Student: What surface does this antibody Fv cover on its target, a BFN domain-containing protein from unclassified Armatimonadota?

The target sequence is: MKVVGVYEHVEQGSGQPTAFVLLRDSRGRSVLIVIGKFEAMAISLALEGHSADRPLPYDLLNSVVEKMGGSVDRILIDDLWNNTYYAKVGLVVDGKSMEVDSRPSDAIALGLRAHARIYMAESVLEKAAVQEE

The starting design is: VH: DVQLQESGPSLVKPSQTLSLTCSVTGDSITYGYWSWIRKFPGNRLEYMGYVGYDGDTYYNPSLKSRISITRDTSKNQYYLDLNSVTTEDTATYYCANTYNGYWGQGTLVTVSA VL: DIVLTQSPATLSVTPGNSVSLSCRASQSVLFLLHWYQQKSHESPRLLIKAATVRASGIPSRFSGSGSGTDFTLSINSVETEDFGMYFCQQILSLPLTFGGGTKLEIK

Modelled complex:
């Protein structure tokens, strides 16, 4: 999965924008995930290569993982249940693999900073992909 | 303060390769997606493809066998090569980062015998 | 490929009046549609992002609406600097595609 971008959308004068991350796979299937505004900013900064004035929590998280001798290996969005997406952050510490449960937004923000590959389970793509043919 | 500038020949003969350079200032091409887009006579726009921050490329299937997009991160430049051109490739060529809304000024390339 | 159809092809308006430009997609693009302005001998200028959000520096007389397959760009009280071409672009699916454009001209 590639992170295409983050976008805001305002429904009919609600006045409160909803933020989305757009993901696309190598077959051209697209998935939109509703995310928080701050997570959207963090993802956008990572895609643009811009830094905030101060380190974001995701910069800190990646630094902590590295200082402890580990790395962020991969991001997996592995379930969609009751309109909620579930993700795992794959870590490698001293050659041992671990997984940490995460919101997709946080996992993506961290994964981009760590240059981790982003995967989505086929079962999630079948439920969530917006392209119809 | 991001600026994109196209450069290259304004006239190319049929069957030759059209080669263009986009010089980017104010941002690094190691972030985001860097595209080529062309506008034909009659105002039709066509998305040609991109090179991404990770070096991966996308090519419009209509151009796939003829197009190549490459980059040189040390010069902060990316390139378009379009092989085997015909008069139908006459267009204004733009480099762009469409996520951020940055476009070059465009360069008219005429394909003529 | 997703086809975007803009109408009308040409729109003649007296400055001070309001207009609406239409963009219709061959299949749903959700809200993932941009609007651009392009004046003669200039590069495209991003006006509206994702159907409804004005780009930085764009005057408030420009607004966007719609979702799915039907989108509208509205210009309230057209000014002389607004004449030129207007394009929509979908950003949901590769290849990204553009509408054929609407020419806004003085009546």
């Amino acid at each position: 999965m590639k992170v295409v971008g983050v976008y805001e959308h305002v429904e009919q004068g609600s006045g409160q924008p909803t933020a989305f991350v757009l993901l696309r796979d190598s077959r051209g299937r697209s998935v939109l995930i509703v995310i928080g505004k701050f997570e959207a900013m963090a993802i956008s900064l990572a895609l643009e290569g811009h830094s905030a004035d101060r380190p974001l929590p995701y910069d800190l998280l990646n630094s902590v993982v590295e200082k402890m001798g580990g790395s962020v290996d991969r991001i997996l969005i592995d379930d969609l249940w009751n309109n909620t997406y579930y993700a795992k952050v794959g870590l490698v510490v001293d050659g041992k693999s671990m997984e940490v449960d995460s919101r997709p937004s946080d996992a993506i923000a961290l994964g981009l900073r760590a240059h981790a590959r982003i995967y989505m389970a086929e079962s999630v793509l079948e439920k969530a992909a917006v392209q119809e043919e | 303060d991001v600026q994109l500038q196209e450069s290259g020949p304004s006239l190319v003969k049929p069957s030759q390769t059209l080669s263009l350079t986009c010089s980017v200032t104010g941002d690094s091409i190691t972030y985001g997606y860097w595209s080529w887009i062309r506008k034909f006579p009659g105002n039709r726009l066509e998305y040609m493809g991109y090179v991404g921050y990770d070096g991966d490329t996308y090519y419009n299937p209509s151009l796939k066998s003829r197009i190549s997009i490459t980059r040189d991160t040390s010069k902060n430049q990316y390139y378009l090569d379009l092989n085997s051109v015909t008069t139908e490739d006459t267009a204004t060529y733009y480099c762009a980062n469409t996520y951020n809304g940055y476009w070059g000024q465009g360069t008219l390339v005429t394909v003529s015998a | 490929d997703i086809v975007l159809t803009q109408s009308p092809a040409t729109l003649s308006v007296t400055p001070g009046n309001s207009v609406s430009l239409s963009c219709r997609a061959s299949q749903s693009v959700l809200f993932l549609l941009h609007w651009y302005q392009q004046k003669s001998h200039e590069s495209p200028r991003l006006l509206i992002k994702a159907a409804t959000v004005r780009a930085s520096g764009i005057p408030s007389r420009f607004s966007g609406s719609g979702s799915g397959t039907d989108f509208t760009l509205s210009i309230n009280s057209v000014e002389t600097e607004d004449f030129g071409m207007y394009f929509c672009q979908q950003i949901l699916s590769l290849p990204l595609t553009f509408g054929g454009g609407t020419k806004l001209e003085i009546k």

Tutor: VH covers the target's first strand and a helix ending around L47 and E48. VL lies across the strands bearing Y7, F20 and R24 and reaches the C-terminal tail. Numbering is sequential along each chain, and residues without a VH or VL label are the target's. All structures and binding effects here are computed predictions, not measurements.

Student: I'm worried VH G32->T might wreck binding. Should I be?

Tutor: No, it is predicted to enhance it. In CDR-H1, the glycine offers only a backbone hydrogen bond to L47, whereas threonine rests against L47 and E48, probably filling spare room. VH Y53 also gains a hydrogen bond to the V3 backbone, though VH Y99 loses one to S44. This becomes the running best.

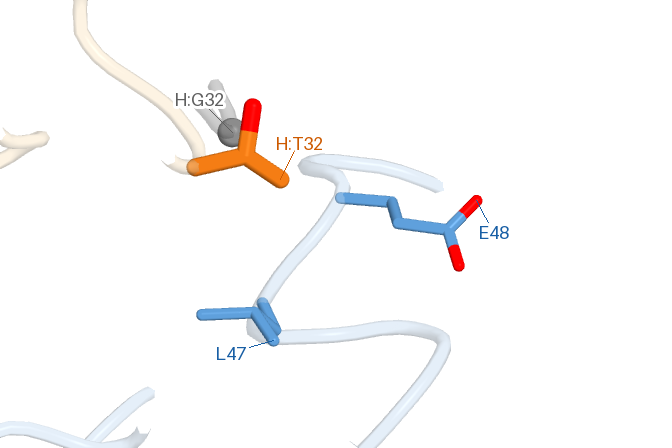
VH G32->T beside L47 and E48, with the old side chain gray, the new one orange and target residues blue. Each close-up shows one of several predicted models, with close polar atoms joined by dashes; the description keeps to bonds found in a majority of the models.

Student: If we swap in VH D27->N/D54->N, does the binder hold on any differently?

Tutor: Not really; the predicted hold is about the same. VH D27 has no steady contact in the running best, and asparagine adds a hydrogen bond to the E48 backbone. VH N54, in CDR-H2, still touches K2 but lacks the aspartate's salt bridge. These effects may cancel, or both may be small. Neither swap is kept.

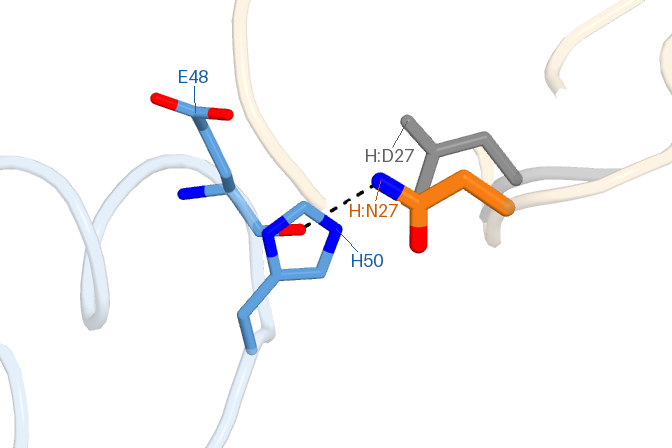
VH D27->N with target E48 and H50.

Student: Does VH Y53->F bind more tightly than the running best?

Tutor: No; predicted binding is far weaker. This CDR-H2 tyrosine bonds to the V3 backbone and leans on L47. Phenylalanine, lacking only the hydroxyl, loses both contacts and just grazes K2. The hydroxyl seems to anchor the ring, so tyrosine stays.

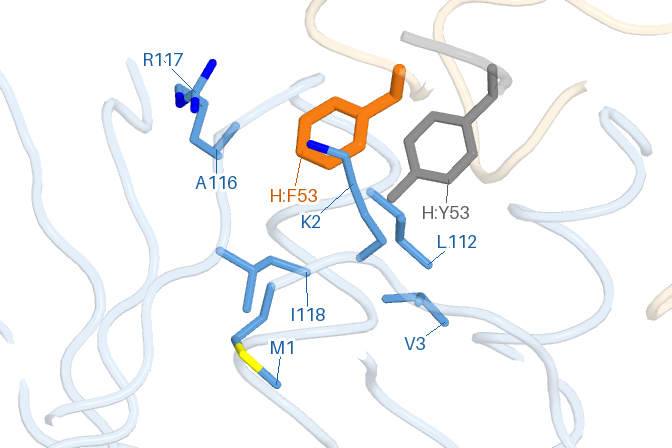
VH Y53->F among target residues including K2, V3 and L112.

Student: Gain, loss or no change from VH D54->Q/VL L96->V?

Tutor: A predicted gain. Glutamine replaces the salt bridge to K2 with a hydrogen bond, and VH D56 loses its own K2 salt bridge, so charge pairing there appears dispensable. VL 96, in CDR-L3, has no steady target contact either way. Neither swap can be credited alone, and both join the running best.

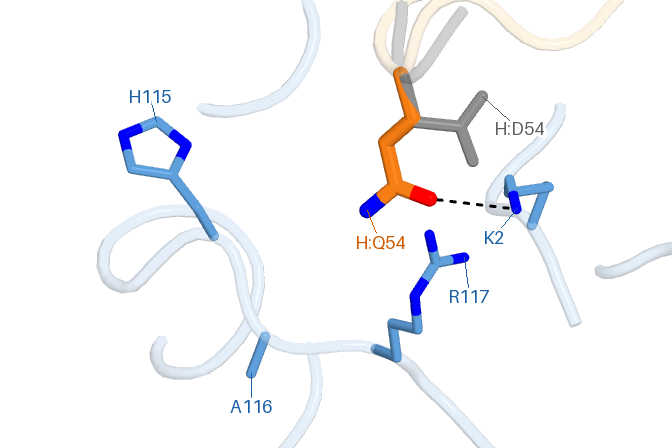
VH D54->Q near target K2, H115, A116 and R117.

Student: Does VH Y99->V/VL F31->L bring about stronger binding?

Tutor: No, modelled binding weakens greatly. The CDR-H3 tyrosine spans strand and helix, touching G5, Y7, L47 and E48 and hydrogen bonding to S44 and the V6 backbone. Valine is short, has no hydroxyl and hardly reaches the target. In CDR-L1, leucine keeps the phenylalanine's contacts with H9 and F20 but loses target L32. Both could contribute, and both are dropped.

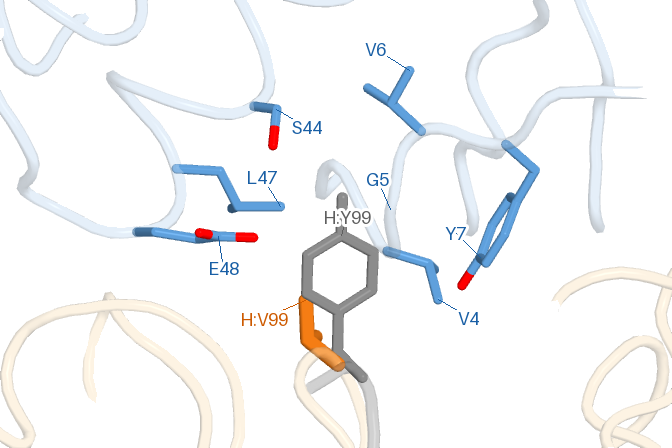
VH Y99->V with target V4 through Y7, S44, L47 and E48.

Student: Should I worry that VL L33->V might wreck binding?

Tutor: No, the prediction leaves binding about where it is. Neither side chain at this CDR-L1 position steadily touches the target, and contacts elsewhere shift little. The running best stands.

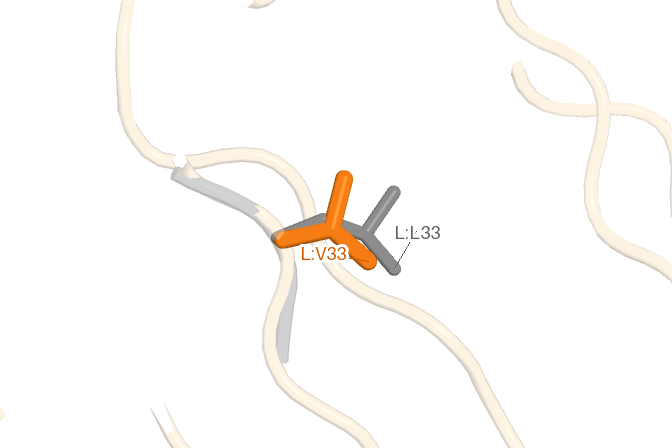
VL L33->V, with no target residue close enough to draw.

Student: With VL F31->Y/T52->D, does the hold change?

Tutor: Yes, it is predicted to loosen. Tyrosine keeps H9 but loses F20 and target L32, perhaps because a hydroxyl suits that greasy patch poorly. In CDR-L2, where threonine only brushes the target, aspartate meets H9 and bonds to the V10 backbone. Despite those new contacts, the pair fares worse and is set aside.

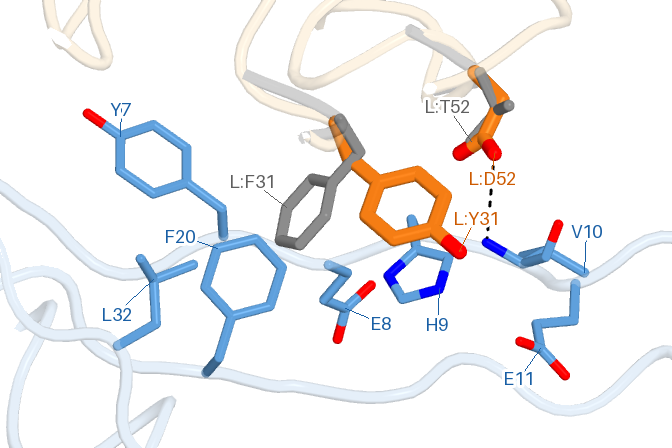
VL F31->Y/T52->D near target H9, V10, F20 and L32.

Student: Does VH Y99->V/VL L32->Y bind more tightly than the running best?

Tutor: No; binding is expected to be far weaker. The swaps remove the tyrosine spanning strand and helix and enlarge a CDR-L1 leucine that sits against Y7 and L22. No reliable bound arrangement emerges, so there are no new contacts to interpret. VH Y99->V is shared with an earlier large loss, which makes it a suspect without isolating it. Neither is kept.

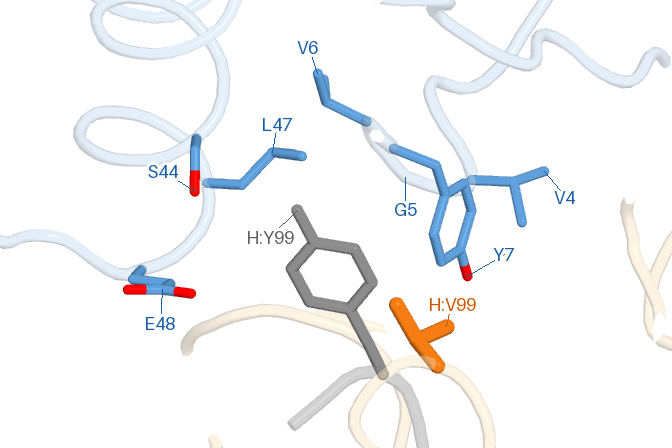
VH Y99->V with target residues including Y7, S44 and L47.

Student: VH T98->V/VL P95->N: gain, loss or no change?

Tutor: A gain, as computed. Neither position, in CDR-H3 and CDR-L3 respectively, steadily touches the target before or after. However, VH Y99 trades its G5 and V6 contacts for V4 and a hydrogen bond to R24, and VH D56 regains its K2 salt bridge. The loops may settle differently, though the contacts don't show which swap matters. Both enter the running best.

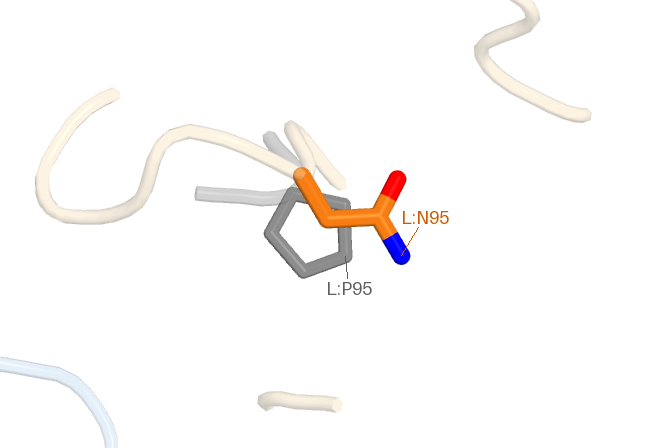
VL P95->N, with no target residue near enough to show.

Student: Does VH Y99->W/VL S93->Q strengthen binding?

Tutor: No, predicted binding drops sharply. Tryptophan still touches V4 but loses the tyrosine's hydrogen bonds to Y7 and R24, and CDR-H2 loses contacts too. VL 93, in CDR-L3, only skims R24 and E132 with either side chain. The bulkier ring is the likelier cause, though it isn't tested alone. Both are discarded.

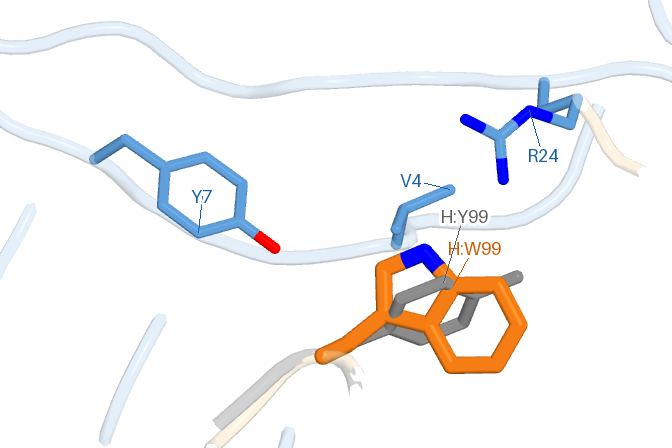
VH Y99->W with target V4, Y7 and R24.

Student: I'm worried about VH Y53->R. Should I be?

Tutor: Yes, binding is predicted to worsen. Tyrosine now lies against L47 and L112 while bonding to the V3 backbone. Arginine makes only glancing contact, and VH T32 and VH Y33 lose packing as well. A flexible, charged side chain seems a poor substitute in this largely nonpolar spot, so it is not adopted.

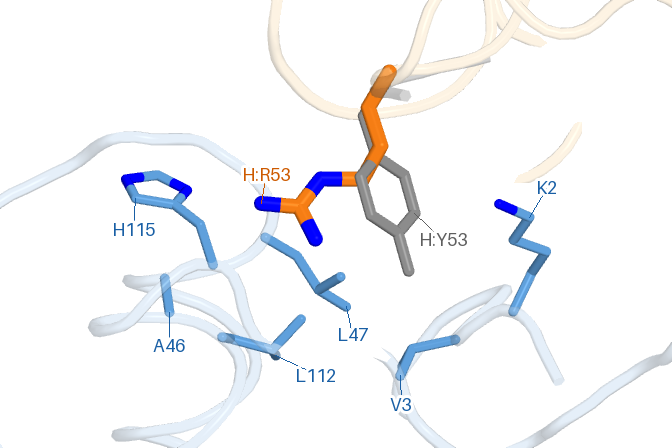
VH Y53->R among target residues including V3, A46, L47 and L112.

Student: If we swap in VL L92->D, does it hold on differently?

Tutor: Yes, it loses much of its modelled hold. This CDR-L3 leucine touches V130 while its backbone bonds to R24 and S30. Aspartate retains only the R24 bond, and VL D1 and VL I2 part from E132. A negative charge plausibly suits neither the nonpolar V130 nor the acidic tail beyond it. Leucine stays.

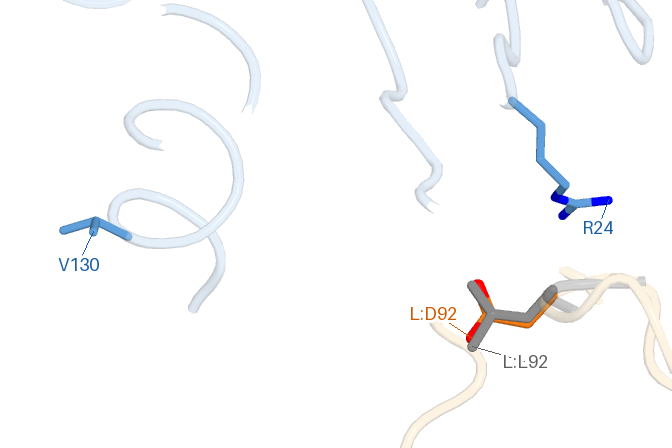
VL L92->D with target R24 and V130.

Student: Is VL A50->L a tighter binder than the running best?

Tutor: No; it is predicted to be much weaker. The CDR-L2 alanine sits against Y7. Leucine reaches F20 as well, but VL K49 loses Y7 and VL V53 loses E8. The extra bulk probably props the loop away from the strand, and the swap is dropped.

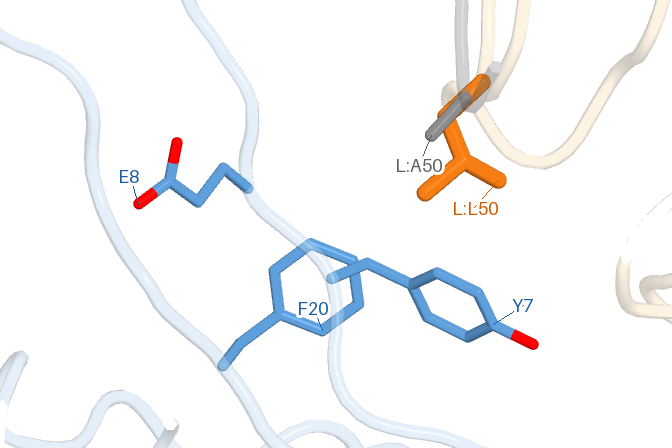
VL A50->L beside target Y7, E8 and F20.

Student: Gain, loss or no change from VH Y53->F/VL F31->S?

Tutor: A large predicted loss. Phenylalanine again forfeits the V3 hydrogen bond, along with L47 and L112, while serine keeps H9 but gives up F20 and target L32. VH Y53->F alone does comparable harm in an earlier design, so serine's share is unclear. Neither is kept.

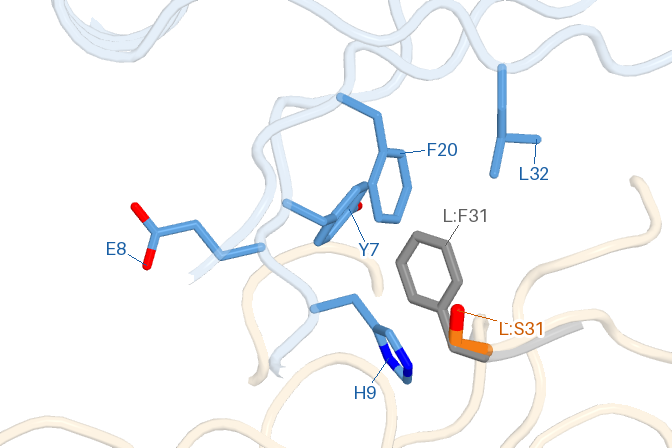
VL F31->S with target Y7, E8, H9, F20 and L32.

Student: Which design is best overall?

Tutor: The one carrying VH G32->T/D54->Q/T98->V and VL P95->N/L96->V. It is predicted to bind far better than the start, with a confidently modelled interface.

Its sequence is: VH: DVQLQESGPSLVKPSQTLSLTCSVTGDSITYTYWSWIRKFPGNRLEYMGYVGYQGDTYYNPSLKSRISITRDTSKNQYYLDLNSVTTEDTATYYCANVYNGYWGQGTLVTVSA VL: DIVLTQSPATLSVTPGNSVSLSCRASQSVLFLLHWYQQKSHESPRLLIKAATVRASGIPSRFSGSGSGTDFTLSINSVETEDFGMYFCQQILSLNVTFGGGTKLEIK

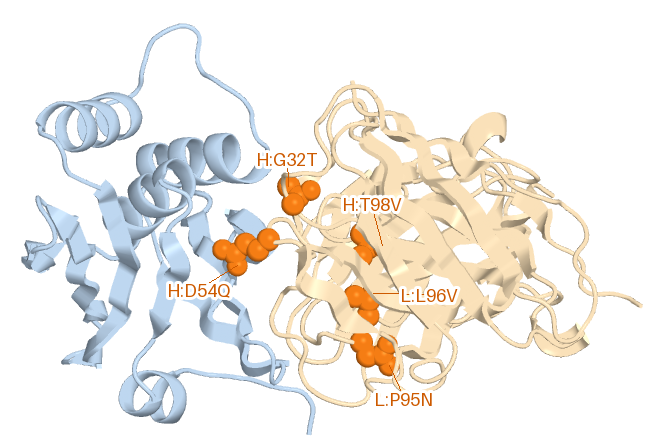
The final complex, with the target pale blue, the binder pale orange and side chains that differ from the start as orange spheres.

Student: So what does this target want from a binder?

Tutor: The predictions favor threonine at VH 32 against L47 and E48, tyrosine at VH 53 bonding to the V3 backbone, a small residue at VL 50 against Y7, and nonpolar leucine at VL 92 beside V130. From paired swaps, they also point to tyrosine at VH 99, phenylalanine at VL 31 over F20 and target L32, and neutral glutamine at VH 54 near K2 and R117. Swaps at non-contacting CDR3 positions may help indirectly. They disfavor losing the VH 53 hydroxyl, putting arginine there or aspartate at VL 92, enlarging VL 50, and making VH 99 much smaller or larger.